The target is a GTP-dependent dephospho-CoA kinase from Euryarchaeota, an enzyme of coenzyme A synthesis.

Target sequence: MMLRLTEETRDLFKKHIGRVIKGEIPYPYIEFKKSYKNEFIISVGDVVTKNLIRVGIKPDLIVIDGKSMRTKKEEFETEGYEEIRIKNPPGTITDELWEAMKRMKQKQKIFIEGEEDLASLPAILFAPPGALIIYGIPGEGIEIIEANENNKKIVRESIEKMEVKK

The starting design, a 69-residue minibinder: QRYTFSELNRILDRLKQRFNSLKDQLEAIRASGDGSAAARRRERELERQAERVAPAIKRTKVEIWELAQ

Folding the sequences together gives this model.
């Protein structure tokens, strides 16, 4: 069973609710580092995860699909993370992804077979208060969402608008 | 009025089972090619029941989250 985006709900996820840092790599990550206070970090996406590590910030939870080229260097950069592998078709939040986020822990890597873009929703919902969820904005930079009560309520409302699918 | 974590998980499992059963029955009717008035009435009834169960699934997921805070 899974939750799926509908045509009606797709536009809801185009609005930015967090801090947006625009610029070419590595600028957004250098800028983020200036304000980083050692919060619990959930990184969503291969590019975001790689660039956070390269500026010296190790995320607590990594969500990747491996579609960026995997080199020995990239594998070494995530050494020490406990990997779980889950299936998540495009435009969905599967029960498998939902339960993985519900049981999130530090030094964990969630490898997505499919698409990880909607993983930020359950990540925000289940993250410790004050955690930062960080993902890429194609062609623009990064977005940083704090897992505060207001943002968790926004995500809950978004979840309620998704379609339940077998 | 307050459900335990265990009770909410059991409710969620029953709701998922009911939803999946309703969807399986809808798929079977649609695949049958039966265009009769009785088949169309049953299809609409099953659709209405599935539409009622889906919000309950989402509410129960949120309630489990609220309890786990």
């Amino acid at each position: 069973m899974m939750l799926r985006l509908t045509e009606e709900t797709r536009d809801l996820f185009k609005k930015h609710i967090g801090r947006v840092i625009k610029g070419e790599i590595p600028y957004p990550y250098i800028e983020f580092k200036k304000s980083y206070k050692n919060e619990f970090i959930i990184s969503v996406g291969d590019v975001v995860t790689k660039n956070l590590i390269r500026v010296g910030i190790k995320p607590d939870l990594i969500v990747i699909d491996g579609k960026s080229m995997r080199t020995k260097k990239e594998e070494f950069e995530t050494e020490g993370y406990e990997e779980i592998r889950i299936k998540n078709p495009p435009g969905t939040i599967t029960d498998e992804l939902w339960e993985a986020m519900k049981r999130m822990k530090q030094k964990q890597k969630i490898f997505i077979e499919g698409e990880e873009d909607l993983a930020s929703l359950p990540a925000i919902l289940f993250a410790p208060p004050g955690a930062l969820i960080i993902y890429g904005i194609p062609g623009e930079g990064i977005e940083i969402i704090e897992a505060n009560e207001n943002n968790k309520k926004i995500v809950r409302e978004s979840i309620e608008k998704m379609e339940v699918k077998k | 009025q307050r459900y335990t974590f265990s009770e909410l998980n059991r409710i969620l499992d029953r709701l998922k089972q009911r939803f999946n059963s309703l969807k399986d029955q809808l798929e079977a009717i649609r695949a049958s090619g039966d265009g009769s008035a009785a088949a169309r009435r049953r299809e609409r009834e099953l659709e209405r029941q599935a539409e009622r169960v889906a919000p309950a699934i989402k509410r129960t997921k949120v309630e489990i989250w609220e309890l786990a805070q």

The site brings together the target's N-terminus (M1, L3), its C-terminal tail (M162 to K166) and a helical surface that includes D95, W98, L125, F126 and R156. The binder faces it with two helices, initially using K16, F19, N20 and D24 from the first, and A54, I57, K58, K61, V62, W65 and E66 from the second. Every edit is made to the binder, and each variant is compared with the best design so far. All structures and effects on binding are computed, not measured.

Would D24L be expected to raise or lower binding relative to the starting design?

Result: Lower it, most likely, and by a lot. D24, on the first helix, forms a salt bridge with the target's K166. Leucine has no charge to pair with that lysine, which may be why the variant has no reliable modelled pose.

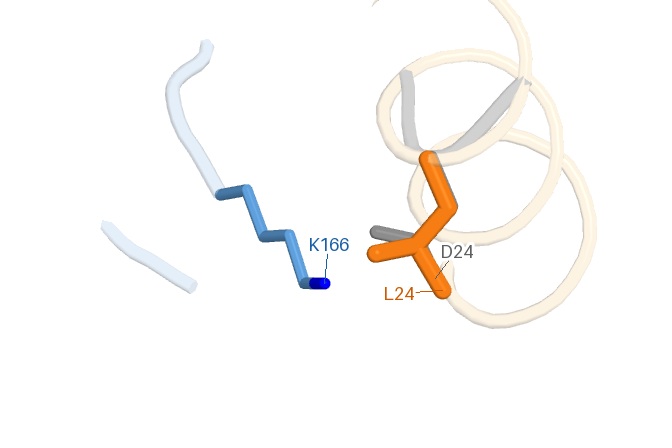
D24L overlaid on the earlier design's pose, with the old side chain in gray, the new one in orange and the target's K166 in blue. These views use one predicted model apiece and draw its polar contacts as dashes; the text follows the consensus of the predictions, so the two can differ.

Is the variant with K58I and K61N an improvement?

Result: No, it's a large predicted step backward. On the second helix, K58 rests against the target's L3, E160 and V164 and hydrogen-bonds to the backbone of E160 and M162. The binder's K61 pairs with the target's D95 and touches W98. With both lysines replaced, the binder cannot be placed with confidence, though this variant cannot separate the two effects.

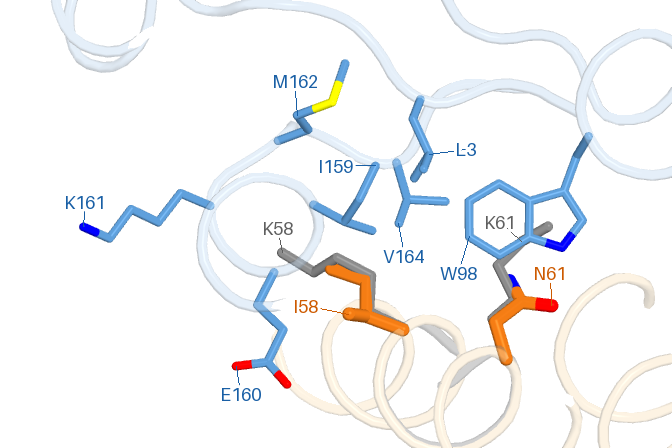
K58I and K61N on the earlier pose, near target residues including L3, W98, E160 and V164.

Is the interaction likely to be reinforced by F5W and K16M?

Result: No, it is predicted to be badly undermined. Both sit on the first helix, where F5 only grazes the target's K102, while K16 lies against the target's M1 and forms a salt bridge with D95. No dependable pose emerges. Losing the bridge is a plausible cause, but the bulky tryptophan could also contribute.

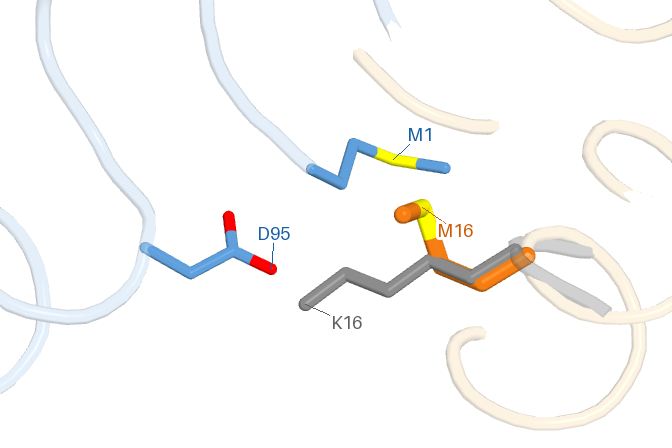
K16M on the earlier pose, beside the target's M1 and D95.

What does F19H do to affinity?

Result: It sharply lowers predicted affinity. F19 reaches from the first helix to the target's M1, V164 and K165, touching both ends of that chain. Histidine is smaller and more polar, probably a poor match for this greasy contact, and the binder's placement becomes uncertain.

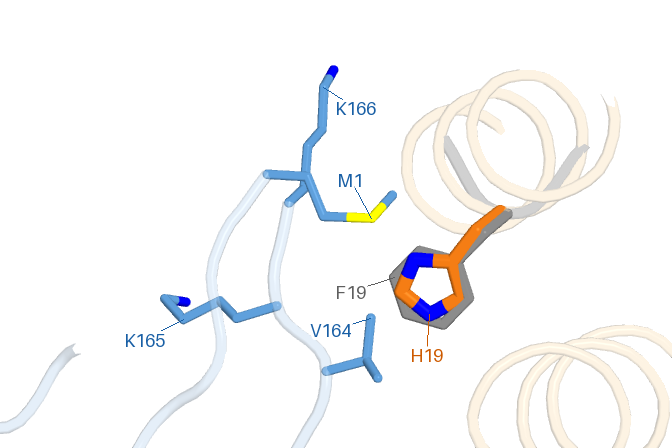
F19H on the earlier pose, with the target's M1, V164, K165 and K166.

Is the D24Y variant likely to gain or lose affinity?

Result: It is expected to lose affinity. Tyrosine can hydrogen-bond but cannot replace the salt bridge to the target's K166, and no clear pose is found. The setback is milder than with leucine, yet both suggest that the negative charge matters.

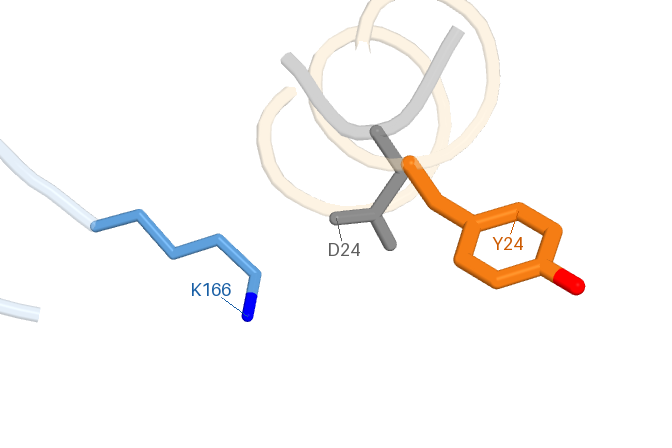
D24Y beside the target's K166.

Is the I57M variant worse at binding than the best design so far?

Result: Yes, it is predicted to be far worse. I57, on the second helix, sits against the target's M1. Methionine is also hydrophobic, yet leaves the pose unresolved. Perhaps this spot needs isoleucine's compact, branched shape.

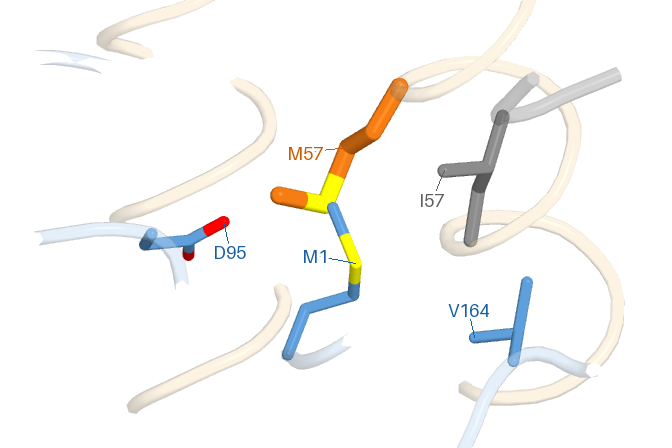
I57M with the target's M1, D95 and V164.

Would F19V be expected to raise or lower binding?

Result: A steep drop is expected. Valine is nonpolar but probably too short to span the target's M1, V164 and K165 as the ring does, and it gives no convincing pose. Together with F19H, this suggests that neither a ring nor hydrophobicity alone is enough.

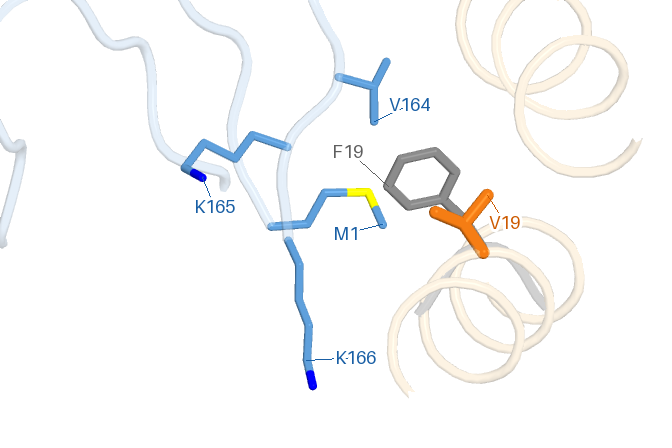
F19V on the earlier pose, with the target's M1, V164, K165 and K166.

Is K58L on its own an improvement?

Result: No, it's a big step backward in computed binding. Leucine can imitate lysine's carbon stem, but its side chain cannot hydrogen-bond to the target's backbone at E160 and M162. The pose is again uncertain, so the lysine's amine may be an anchor.

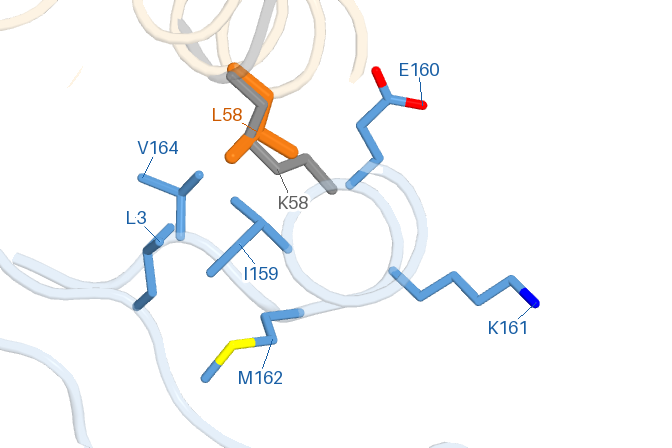
K58L on the earlier pose, near target residues including L3, E160, M162 and V164.

Is the interaction likely to be reinforced by N9E and K61M?

Result: Yes, it is predicted to be reinforced. On the first helix, N9 merely brushes the target's K102, whereas E9 forms a salt bridge with it, despite the like charge of the target's E99 nearby. M61 gives up the bridge to the target's D95, keeps W98 and adds L3, a pair that suits a flexible nonpolar chain.

Elsewhere, the binder's V62 gains contact with the target's E160 and its W65 with R156, while its F19 loses the target's M1. Either edit could be responsible for the improvement, and both are carried forward.

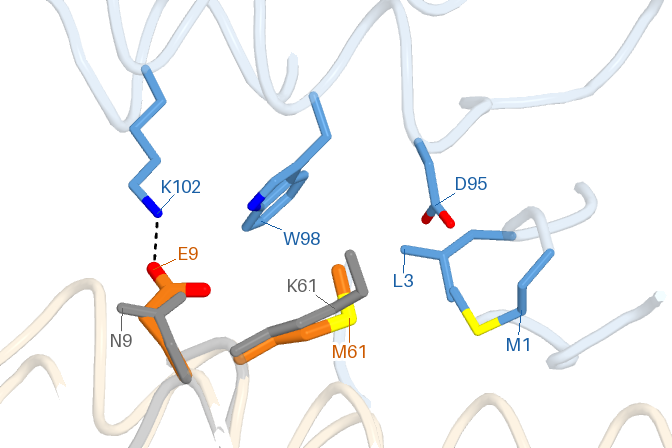
K61M and N9E with the target's M1, L3, D95, W98 and K102.

What does E27D do to affinity?

Result: It leaves predicted affinity about the same. Neither acid makes a lasting target contact from this first-helix position, so shortening it probably changes little. The best design so far keeps E27.

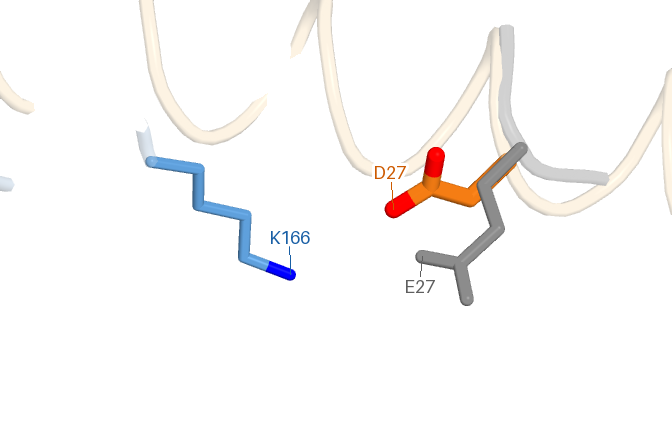
E27D with the target's K166.

Is the V62L variant likely to gain or lose affinity?

Result: It is expected to gain affinity. V62, on the second helix, touches the target's R156 and E160. Leucine keeps both and also reaches I159, so its extra carbon plausibly fills hydrophobic space along that target helix. The binder's D24 loses some packing against the target's K166 but retains the salt bridge. V62L joins the best design so far.

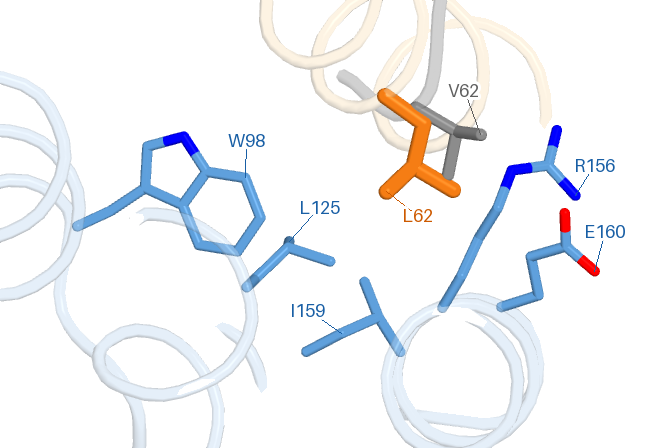
V62L with the target's W98, L125, R156, I159 and E160.

Is the variant with I57Y and W65Y worse at binding than the best design so far?

Result: Yes, far worse in the prediction. Y57 still touches the target's M1 and adds a hydrogen bond to D95. Further along the second helix, W65 lies against the target's L125, F126, K152 and R156 and hydrogen-bonds to the L125 backbone. The smaller tyrosine keeps that bond but loses K152 and R156.

The binder's L62 also loses the target's I159, while its F19 regains M1. The lost packing may outweigh the gains, though neither edit is isolated.

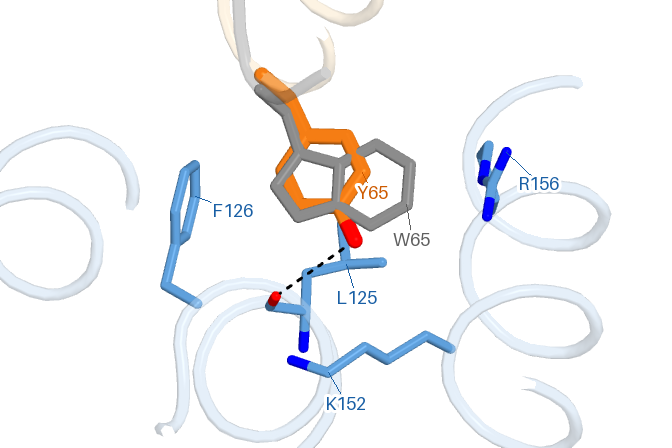
W65Y with the target's L125, F126, K152 and R156.

Would D24E with W65Y be expected to raise or lower binding?

Result: Lower it, with a large predicted loss. E24 preserves the salt bridge to the target's K166, and the binder's E27 adds another. Y65, however, loses the target's K152 and the hydrogen bond to L125. The binder's N20 and L62 also slip off the target's K166 and R156, respectively. W65Y is shared with the previous variant, making it the likelier cause, but it is never tested alone.

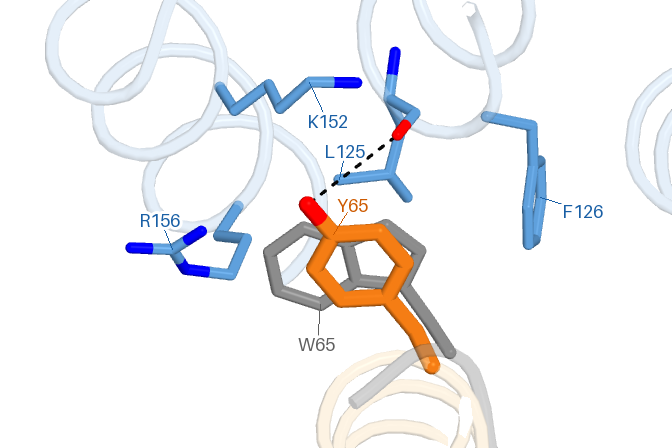
W65Y in the variant that also carries D24E, with the target's L125, F126, K152 and R156.

Is the E66P variant an improvement?

Result: No, modelled binding takes a large step backward. E66, near the end of the second helix, forms a salt bridge with the target's R156. Proline removes the charge and tends to disrupt helices, and either effect could explain the lack of a trustworthy pose.

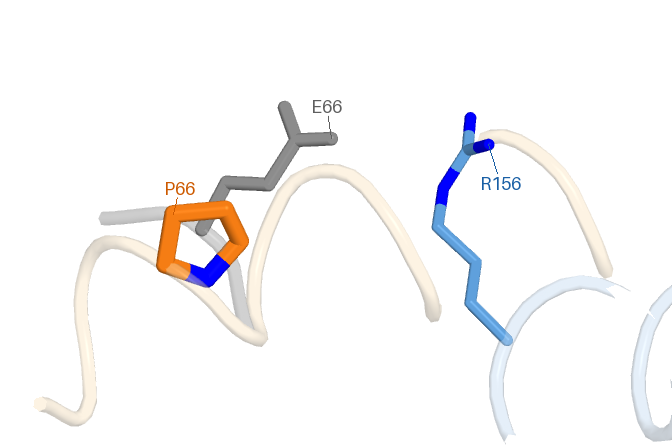
E66P beside the target's R156.

Is the interaction likely to be reinforced by N20I?

Result: Yes, the computed interaction is stronger. Both asparagine and isoleucine lean on the target's K166 from the first helix, and the binder's E27 now forms a salt bridge with that lysine. Isoleucine may better suit the lysine's carbon stem, leaving the charged tip to nearby acids. N20I is kept.

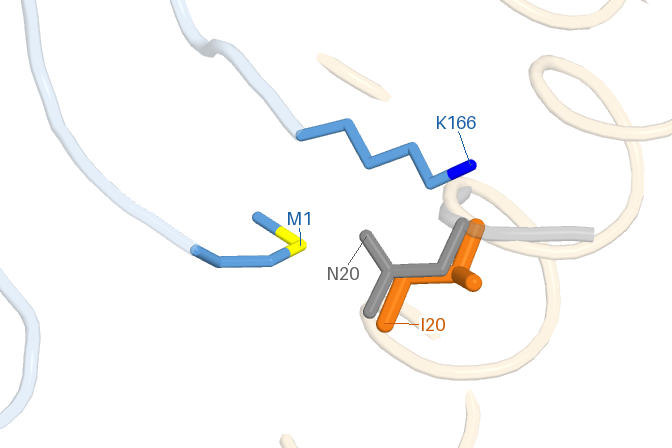
N20I with the target's M1 and K166.

What does M61F do to affinity?

Result: It greatly lowers predicted affinity. M61 nestles against the target's L3 and W98. A rigid ring may not fit where methionine can bend, although the variant gives no firm pose in which to check.

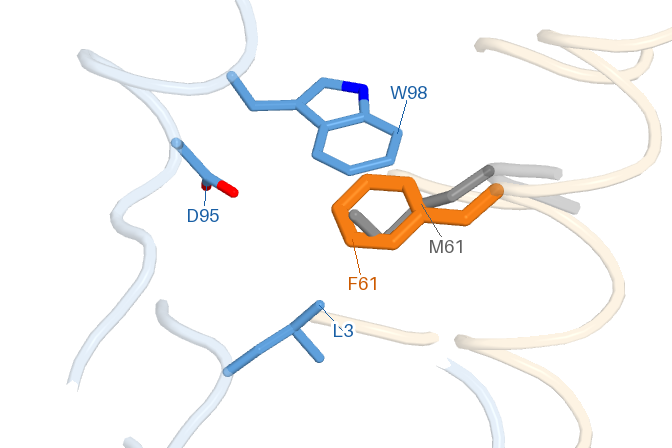
M61F with the target's L3, D95 and W98.

The best design overall carries N9E, N20I, K61M and V62L. It has a confidently modelled interface and is predicted to bind far better than the starting design.

Final sequence: QRYTFSELERILDRLKQRFISLKDQLEAIRASGDGSAAARRRERELERQAERVAPAIKRTMLEIWELAQ

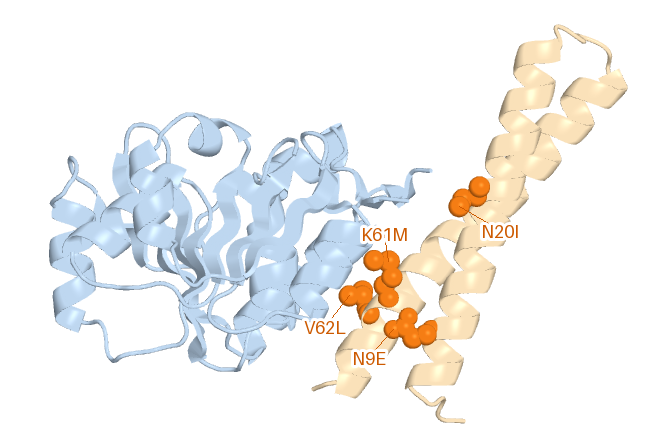
The final complex, with the target in pale blue, the binder in pale orange and the side chains that differ from the start as orange spheres.

So what does this target want? On the binder's first helix, the predictions favor surrounding the target's K166, with isoleucine at 20 and lysine at 23 packed against it and acids at 24 and 27 pairing with its charge. They favor phenylalanine at 19 against the target's V164 and K165. Lysine at 16 and glutamate at 9 complement the target's D95 and K102, though each position is only tested in a paired edit.

On the second helix, they favor isoleucine at 57 against the target's M1, lysine at 58 for its backbone, methionine at 61 against its L3 and W98, and leucine at 62 to reach its I159. Tryptophan at 65 covers the target's L125, F126 and K152, while glutamate at 66 pairs with its R156.

The predictions argue against uncharged residues at binder positions 24 and 58, smaller side chains at 19 and probably 65, methionine at 57, phenylalanine at 61 and proline at 66. Added hydrophobic surface appears to help where its shape fits and the key polar anchors stay in place.